# Designing a minibinder for an antibiotic biosynthesis monooxygenase

The target is an antibiotic biosynthesis monooxygenase from the FCB group.

Target sequence: MTENIFWLFEAVIKPGEYDNFKTVMEEMIASTEQEPGTSNYEFFLNADRTVCHIYERYADSDAALTHVGNFGANFAERFMASVEPKKFVVYGPASDPLKEVLDGFGVEYMTPLDGFAK

Starting binder: GLSPEERLARMARLPRNVLEVMLILGRVLPQVKEEDDRSIFDDVREVFREEKRAARAAGDEAAARLHRVALVLLEEVIKMNQ

Predicted complex (target, then binder):
Amino acid sequence: MTENIFWLFEAVIKPGEYDNFKTVMEEMIASTEQEPGTSNYEFFLNADRTVCHIYERYADSDAALTHVGNFGANFAERFMASVEPKKFVVYGPASDPLKEVLDGFGVEYMTPLDGFAK
Amino acid sequence: GLSPEERLARMARLPRNVLEVMLILGRVLPQVKEEDDRSIFDDVREVFREEKRAARAAGDEAAARLHRVALVLLEEVIKMNQ
């Protein structure tokens, strides 16, 4: 059983905010790439470029907390100004401290049932 | 007027949700860097600790949890900015 935590975050890009969103996204990617416990940080758009999905994968809950602190201190204001959050689904054995942090954002938790991750 | 340090301390008493905690940290970190003064982290930590204790004493479990979250995120910010 893996300790990995990963999530899908869905947000609508606010009208007129795409360039601001893209600028902060590029900075977030560069910063997050430096986090030793973050293995995936990928942004995807729907066809009309109004809805963004972000896939994020962390070695464990501590790595996820490191990212949330980094995001909070450096990007949260600008990012949240550019989007309307719609859905936040968290997968894996999230620790109680991680849940306390994420619960403020309306998370749906999905805990491991079966399968493998290489 | 309040000094930047006093403004940060007052802001640290005011968060009502986790996003507001993040916004506070987004003011703390640049101030630490601008002034080259890591004791600002210590000042904010003590305010969060004080607010957590006051919330528990008042039976305000939501506020106590929020300031516990604030302390967790502050320590992550400190760690990433060694």

All structures and effects on binding described here are computed predictions, not measurements.

Variant 1. Changing binder methionine 22 to asparagine, valine 69 to methionine and valine 77 to threonine gives a far poorer predicted binder, with no reliable placement on the target. In the parent sequence, Met22 lies against target Phe71, Gly72, Ala76 and Phe105, Val69 against target Glu100 and Val101, and Val77 against target Gly69 and Ala73. Two mutations bring polar groups to largely nonpolar contacts, a plausible cost, though none is tested alone.

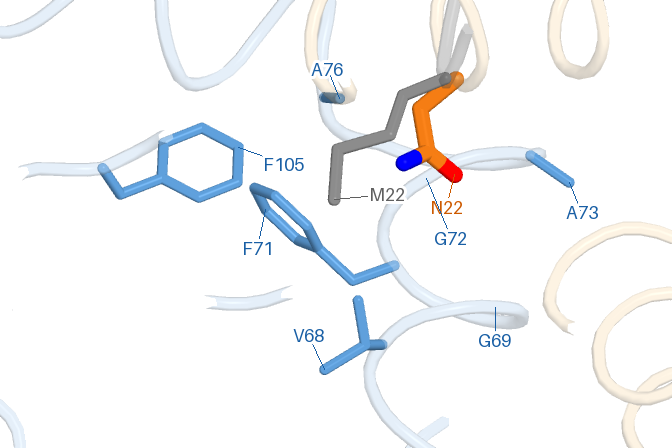
Methionine 22 to asparagine near target Phe71, Gly72, Ala76 and Phe105, overlaid on the parent pose, with the old side chain gray, the new one orange and target residues blue. The close-ups each come from a single predicted structure, whose polar contacts are dashed; a bond that most other predictions lack is treated as absent in the text.

Variant 2. With glutamate 76 to methionine, predicted binding is about unchanged. Glu76 rests on target Leu65 and Thr66 and hydrogen-bonds to the latter, whereas Met76 meets target Phe9, Met80 and Phe105. The binder sits differently, so this says little about methionine at the original site. The parent sequence stays.

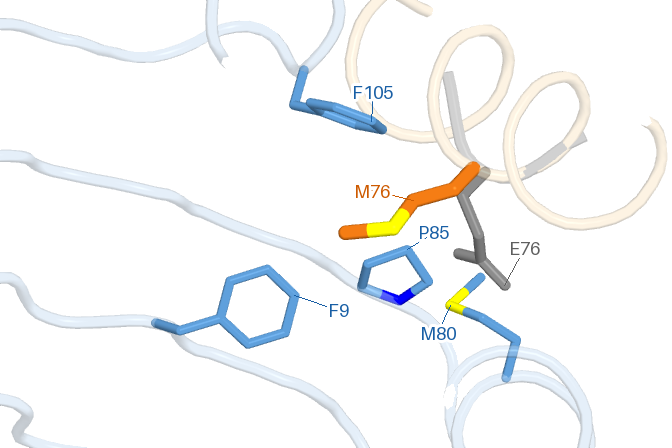
Glutamate 76 to methionine by target Phe9, Met80 and Phe105, with the parent overlaid on the new pose.

Variant 3. Leucine 19 to isoleucine, valine 69 to tryptophan and glutamate 76 to arginine make a much poorer predicted binder that finds no convincing pose. Leu19 only grazes the target, so the likelier problems are a large ring against target Glu100 and Val101, or the charge reversal beside target Thr66.

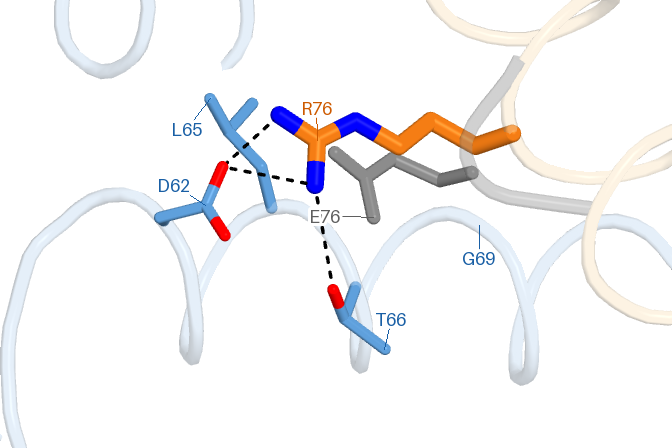
Glutamate 76 to arginine near target Asp62, Leu65 and Thr66.

Variant 4. Leucine 25 to isoleucine yields a poorer predicted binder. Leu25 sits against target Ala73, which Ile25 hardly reaches. Isoleucine branches closer to the backbone, so the same atoms probably cover this small methyl group less well.

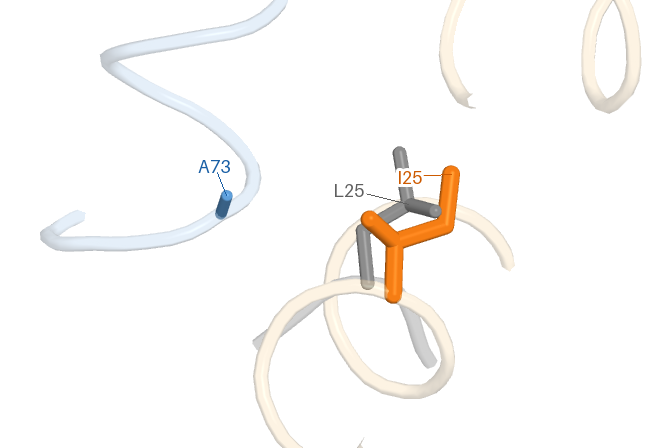
Leucine 25 to isoleucine beside target Ala73.

Variant 5. Proline 4 to alanine, arginine 49 to glutamate and glutamate 76 to proline produce a far poorer predicted binder. Positions 4 and 49 make no lasting target contact before or after. Pro76 still touches target Thr66 but loses the hydrogen bond and target Leu65, while binder Val72 picks up target Pro97. Proline lacks a backbone NH and may disturb the fourth helix.

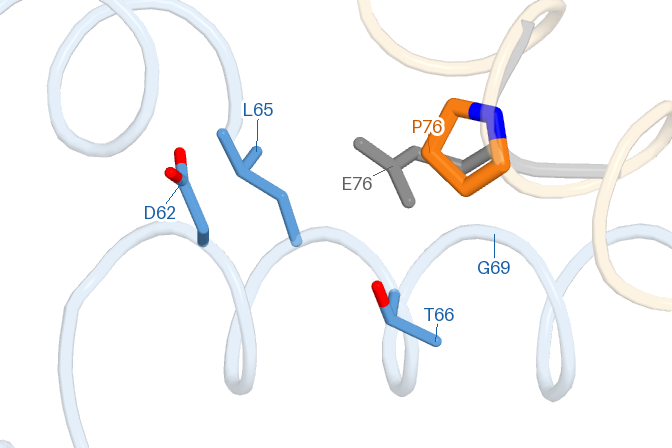
Glutamate 76 to proline near target Leu65 and Thr66.

Variant 6. Mutating leucine 19, leucine 23 and valine 72 each to phenylalanine gives a much poorer predicted binder, without a dependable pose. Leu23 normally lies against target Glu77, and Val72 against target Leu65. The rings may crowd the interface, but their effects cannot be separated.

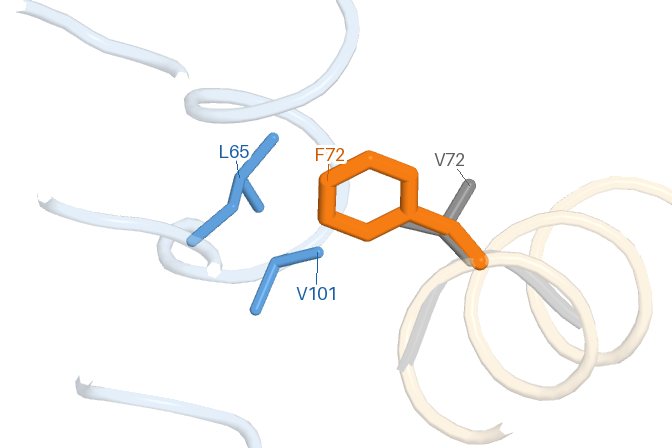
Valine 72 to phenylalanine near target Leu65 and Val101, overlaid on the parent pose.

Variant 7. The combination of leucine 19 to methionine, aspartate 43 to glutamine and arginine 65 to lysine is a far poorer predicted binder. Yet Met19 settles against target Ala76 and Met80, which leucine only brushes, and Lys65 contacts target Glu100 and forms a salt bridge with target Asp103. Position 43 stays off the interface. These contacts do not explain the loss.

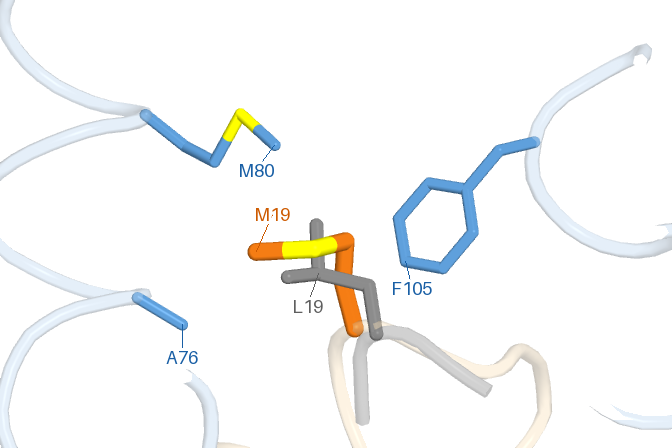
Leucine 19 to methionine near target Ala76, Met80 and Phe105.

Variant 8. Leucine 29 to methionine, valine 72 to tryptophan and glutamate 76 to threonine give a far poorer predicted binder with no trustworthy pose. The original residues cover target Ala73, Leu65 and Thr66. As in variant 6, an aromatic ring at 72 may be too bulky, but again it is not isolated.

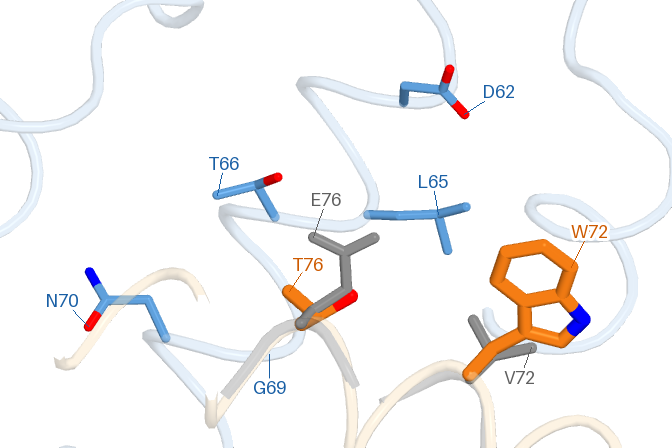
Glutamate 76 to threonine and valine 72 to tryptophan near target Leu65 and Thr66, overlaid on the parent pose.

Variant 9. Arginine 65 to lysine alone makes neither a better nor a poorer predicted binder, and is not kept. Arg65 skims target Glu100; Lys65 lies against it and pairs with target Asp103. Exposed salt bridges often add little, because water already satisfies both charges. The loss in variant 7 therefore probably involves its other mutations.

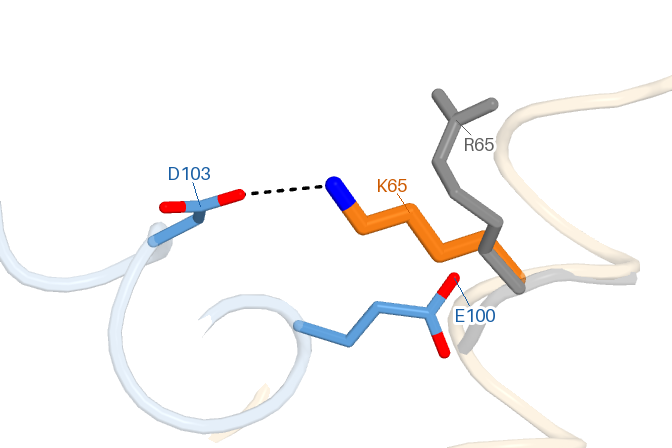
Arginine 65 to lysine beside target Glu100 and Asp103.

Variant 10. Arginine 68 to glycine is a far poorer predicted binder, and its placement becomes uncertain. The mutation removes a salt bridge to target Glu100 and puts a flexible residue inside the fourth helix. Either could account for the loss.

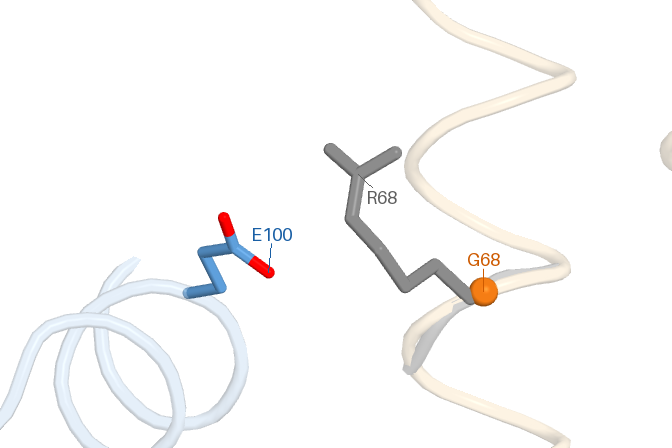
Arginine 68 to glycine beside target Glu100.

Variant 11. Methionine 22 to leucine, leucine 23 to glutamate and leucine 73 to proline leave a much poorer predicted binder, lacking a credible pose. All three carry risks: Leu22 reshapes the contact with target Phe71 and Phe105, Glu23 may repel target Glu77, and Pro73 may break the helix where leucine covers target Val68 and Val101.

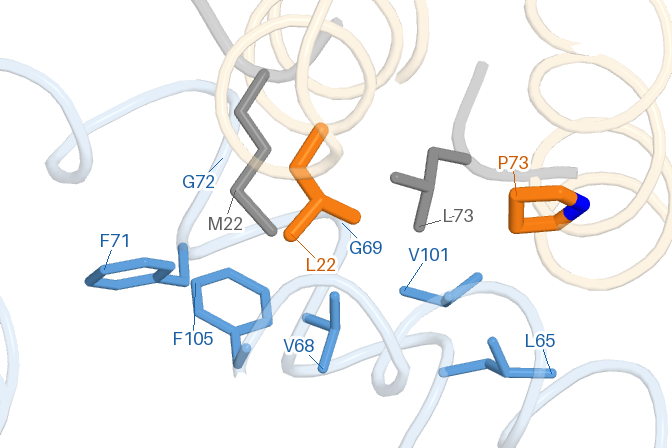
Methionine 22 to leucine and leucine 73 to proline near target Val68, Phe71, Val101 and Phe105.

Variant 12. Methionine 80 to asparagine gives a better predicted binder and becomes the parent sequence. Binder Met80 simply leans on target Thr66. Asn80 hydrogen-bonds to that residue's backbone and to target Asn70, against which it also rests, suggesting that an amide suits this polar spot. Elsewhere, binder Val18 gains target Gly104, while Val72 loses its hold on target Leu65 and Glu76 lets go of target Thr66.

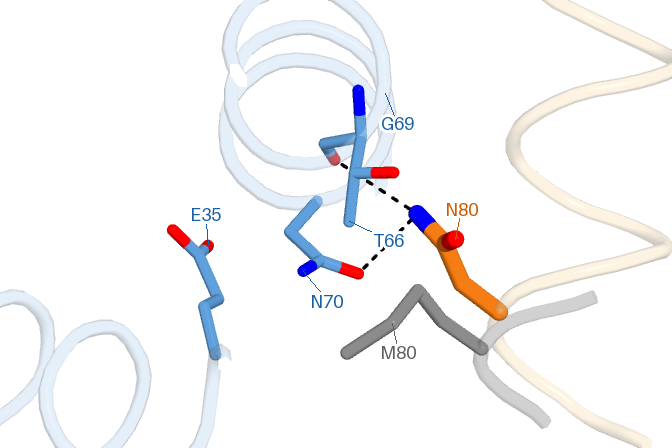
Methionine 80 to asparagine near target Thr66 and Asn70.

Variant 13. Leucine 29 to phenylalanine, arginine 65 to tryptophan and valine 77 to tyrosine make a far poorer predicted binder. The pose shifts: Trp65 lies against target Val68, Phe71, Gly72 and Phe105 and hydrogen-bonds to the backbone of target Val101, while Phe29 and Tyr77 make no stable contact. Tyrosine may not fit where valine nestles against target Gly69 and Ala73.

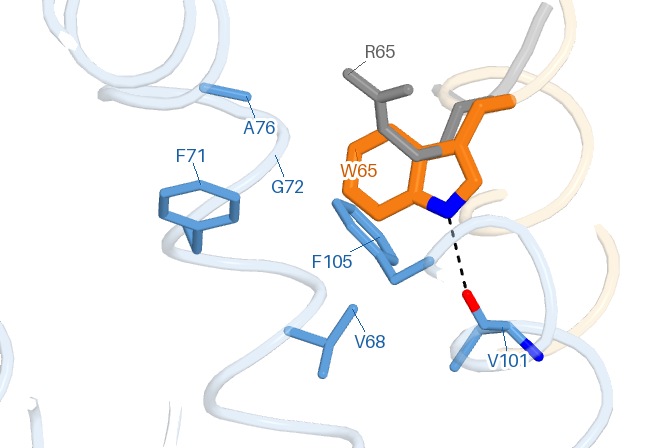
Arginine 65 to tryptophan by target Val68, Phe71 and Phe105, with the parent overlaid on the new pose.

Variant 14. Leucine 23 to valine, alanine 54 to lysine and valine 72 to isoleucine yield a better predicted binder, and all three join the parent sequence. Val23 keeps the contact with target Glu77, and position 54 remains off the interface. Where Val72 only grazes target Leu65 and Val101, Ile72 fits against target Pro97 and Val101. Binder Leu19 and Arg68 also settle onto target Ala76 and Glu100, respectively. The extra carbon at 72 plausibly fills a gap, though the credit belongs to the set.

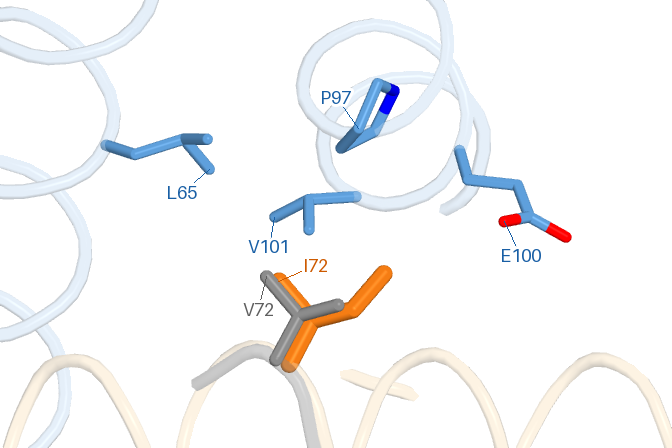
Valine 72 to isoleucine near target Leu65, Pro97 and Val101.

Variant 15. With leucine 14 to glutamine, glutamate 20 to aspartate and arginine 65 to lysine, predicted binding stays roughly level. Positions 14 and 20 have no persistent target contact, and Lys65 again reaches target Glu100 and Asp103 without evident benefit. None is carried forward.

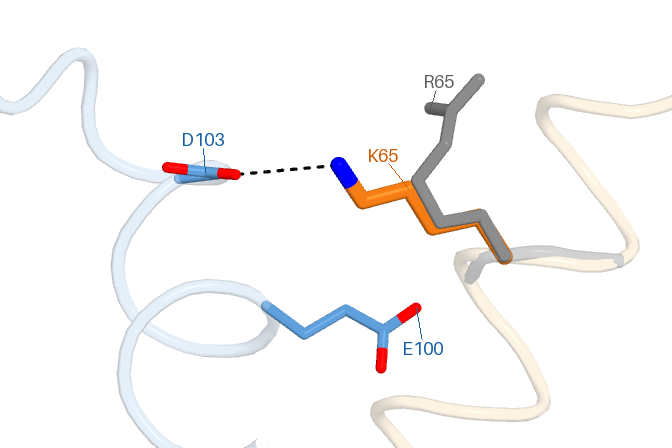
Arginine 65 to lysine beside target Glu100 and Asp103.

Variant 16. Valine 18 to isoleucine is a comparable predicted binder, so valine stays. Ile18 retains target Gly104 and Phe105 and adds target Val101. There seems to be room for the extra carbon but little reward for it.

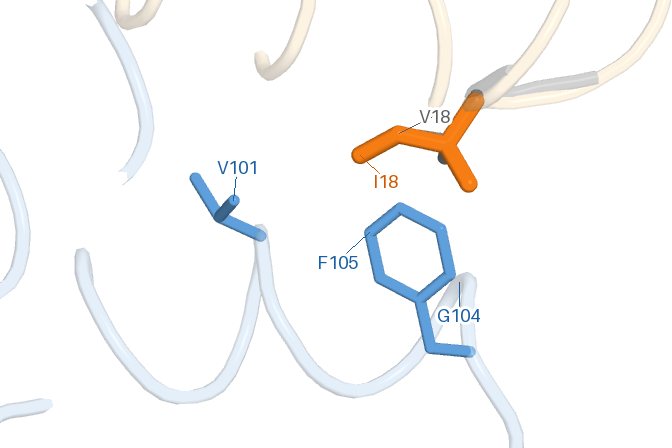
Valine 18 to isoleucine near target Val101, Gly104 and Phe105.

Variant 17. Returning asparagine 80 to methionine gives a poorer predicted binder. Methionine touches target Thr66 and Asn70 but cannot replace the amide's hydrogen bonds, and the restored bond from binder Glu76 to target Thr66 does not compensate. This supports the reading of variant 12.

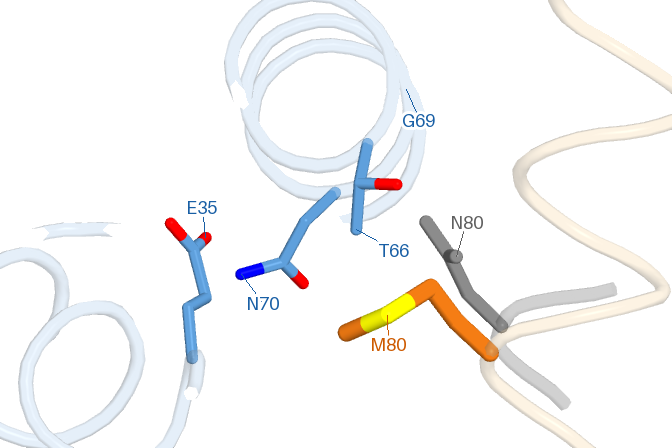
Asparagine 80 to methionine near target Thr66 and Asn70.

Variant 18. Proline 15 to valine, valine 18 to isoleucine and arginine 65 to lysine produce a far poorer predicted binder with no settled pose. The last two are tolerated in variants 16 and 15, so suspicion falls on position 15 or the combination. Pro15 has no regular target contact, but may stiffen the loop leading into the second helix.

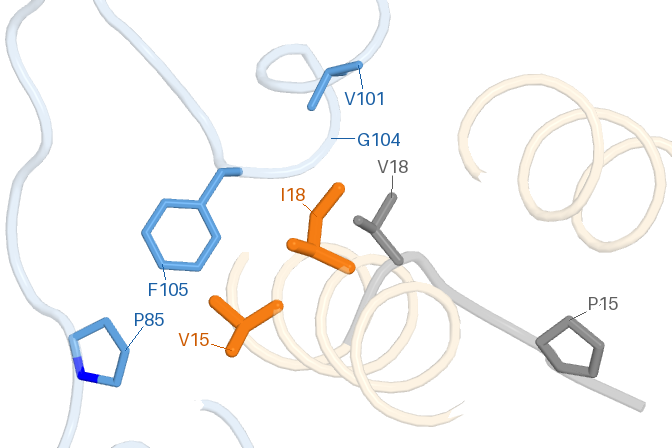
Valine 18 to isoleucine and proline 15 to valine, with target Val101, Gly104 and Phe105.

The best design is variant 14, which carries Val23, Lys54, Ile72 and Asn80. It is a better predicted binder than the starting sequence, and its interface is modelled with confidence.

Final binder: GLSPEERLARMARLPRNVLEVMVILGRVLPQVKEEDDRSIFDDVREVFREEKRKARAAGDEAAARLHRVALILLEEVIKNNQ

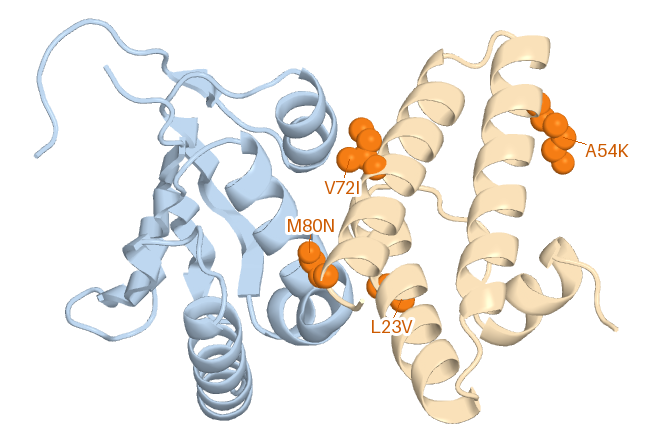
The whole final complex, with the target pale blue, the binder pale orange and side chains that differ from the start as orange spheres.

The predictions favor a mostly nonpolar face built from the binder's second and fourth helices. On the second, Val18, Leu19 and Met22 cover the patch around target Phe71, Ala76 and Phe105, Val23 meets target Glu77, and leucine is preferred to isoleucine at 25 for target Ala73. On the fourth, Val69, Ile72, Leu73 and Val77 provide aliphatic contacts across target Val68, Gly69, Ala73, Pro97 and Val101, and Glu76 rests on target Leu65.

Polar groups are favored where they have specific partners. The clearest case is asparagine at 80, bonding to target Asn70 and the backbone of target Thr66. Binder Arg68 pairs with target Glu100 and is worth keeping; Arg27 pairs with target Glu77 but is never varied. A further salt bridge from position 65 brings no predicted gain.

The predictions argue against glycine at 68. They also discourage prolines within the fourth helix, large aromatics on the contact face, polar replacements at 22 and 77, and removing Pro15, although these warnings come only from variants with several mutations.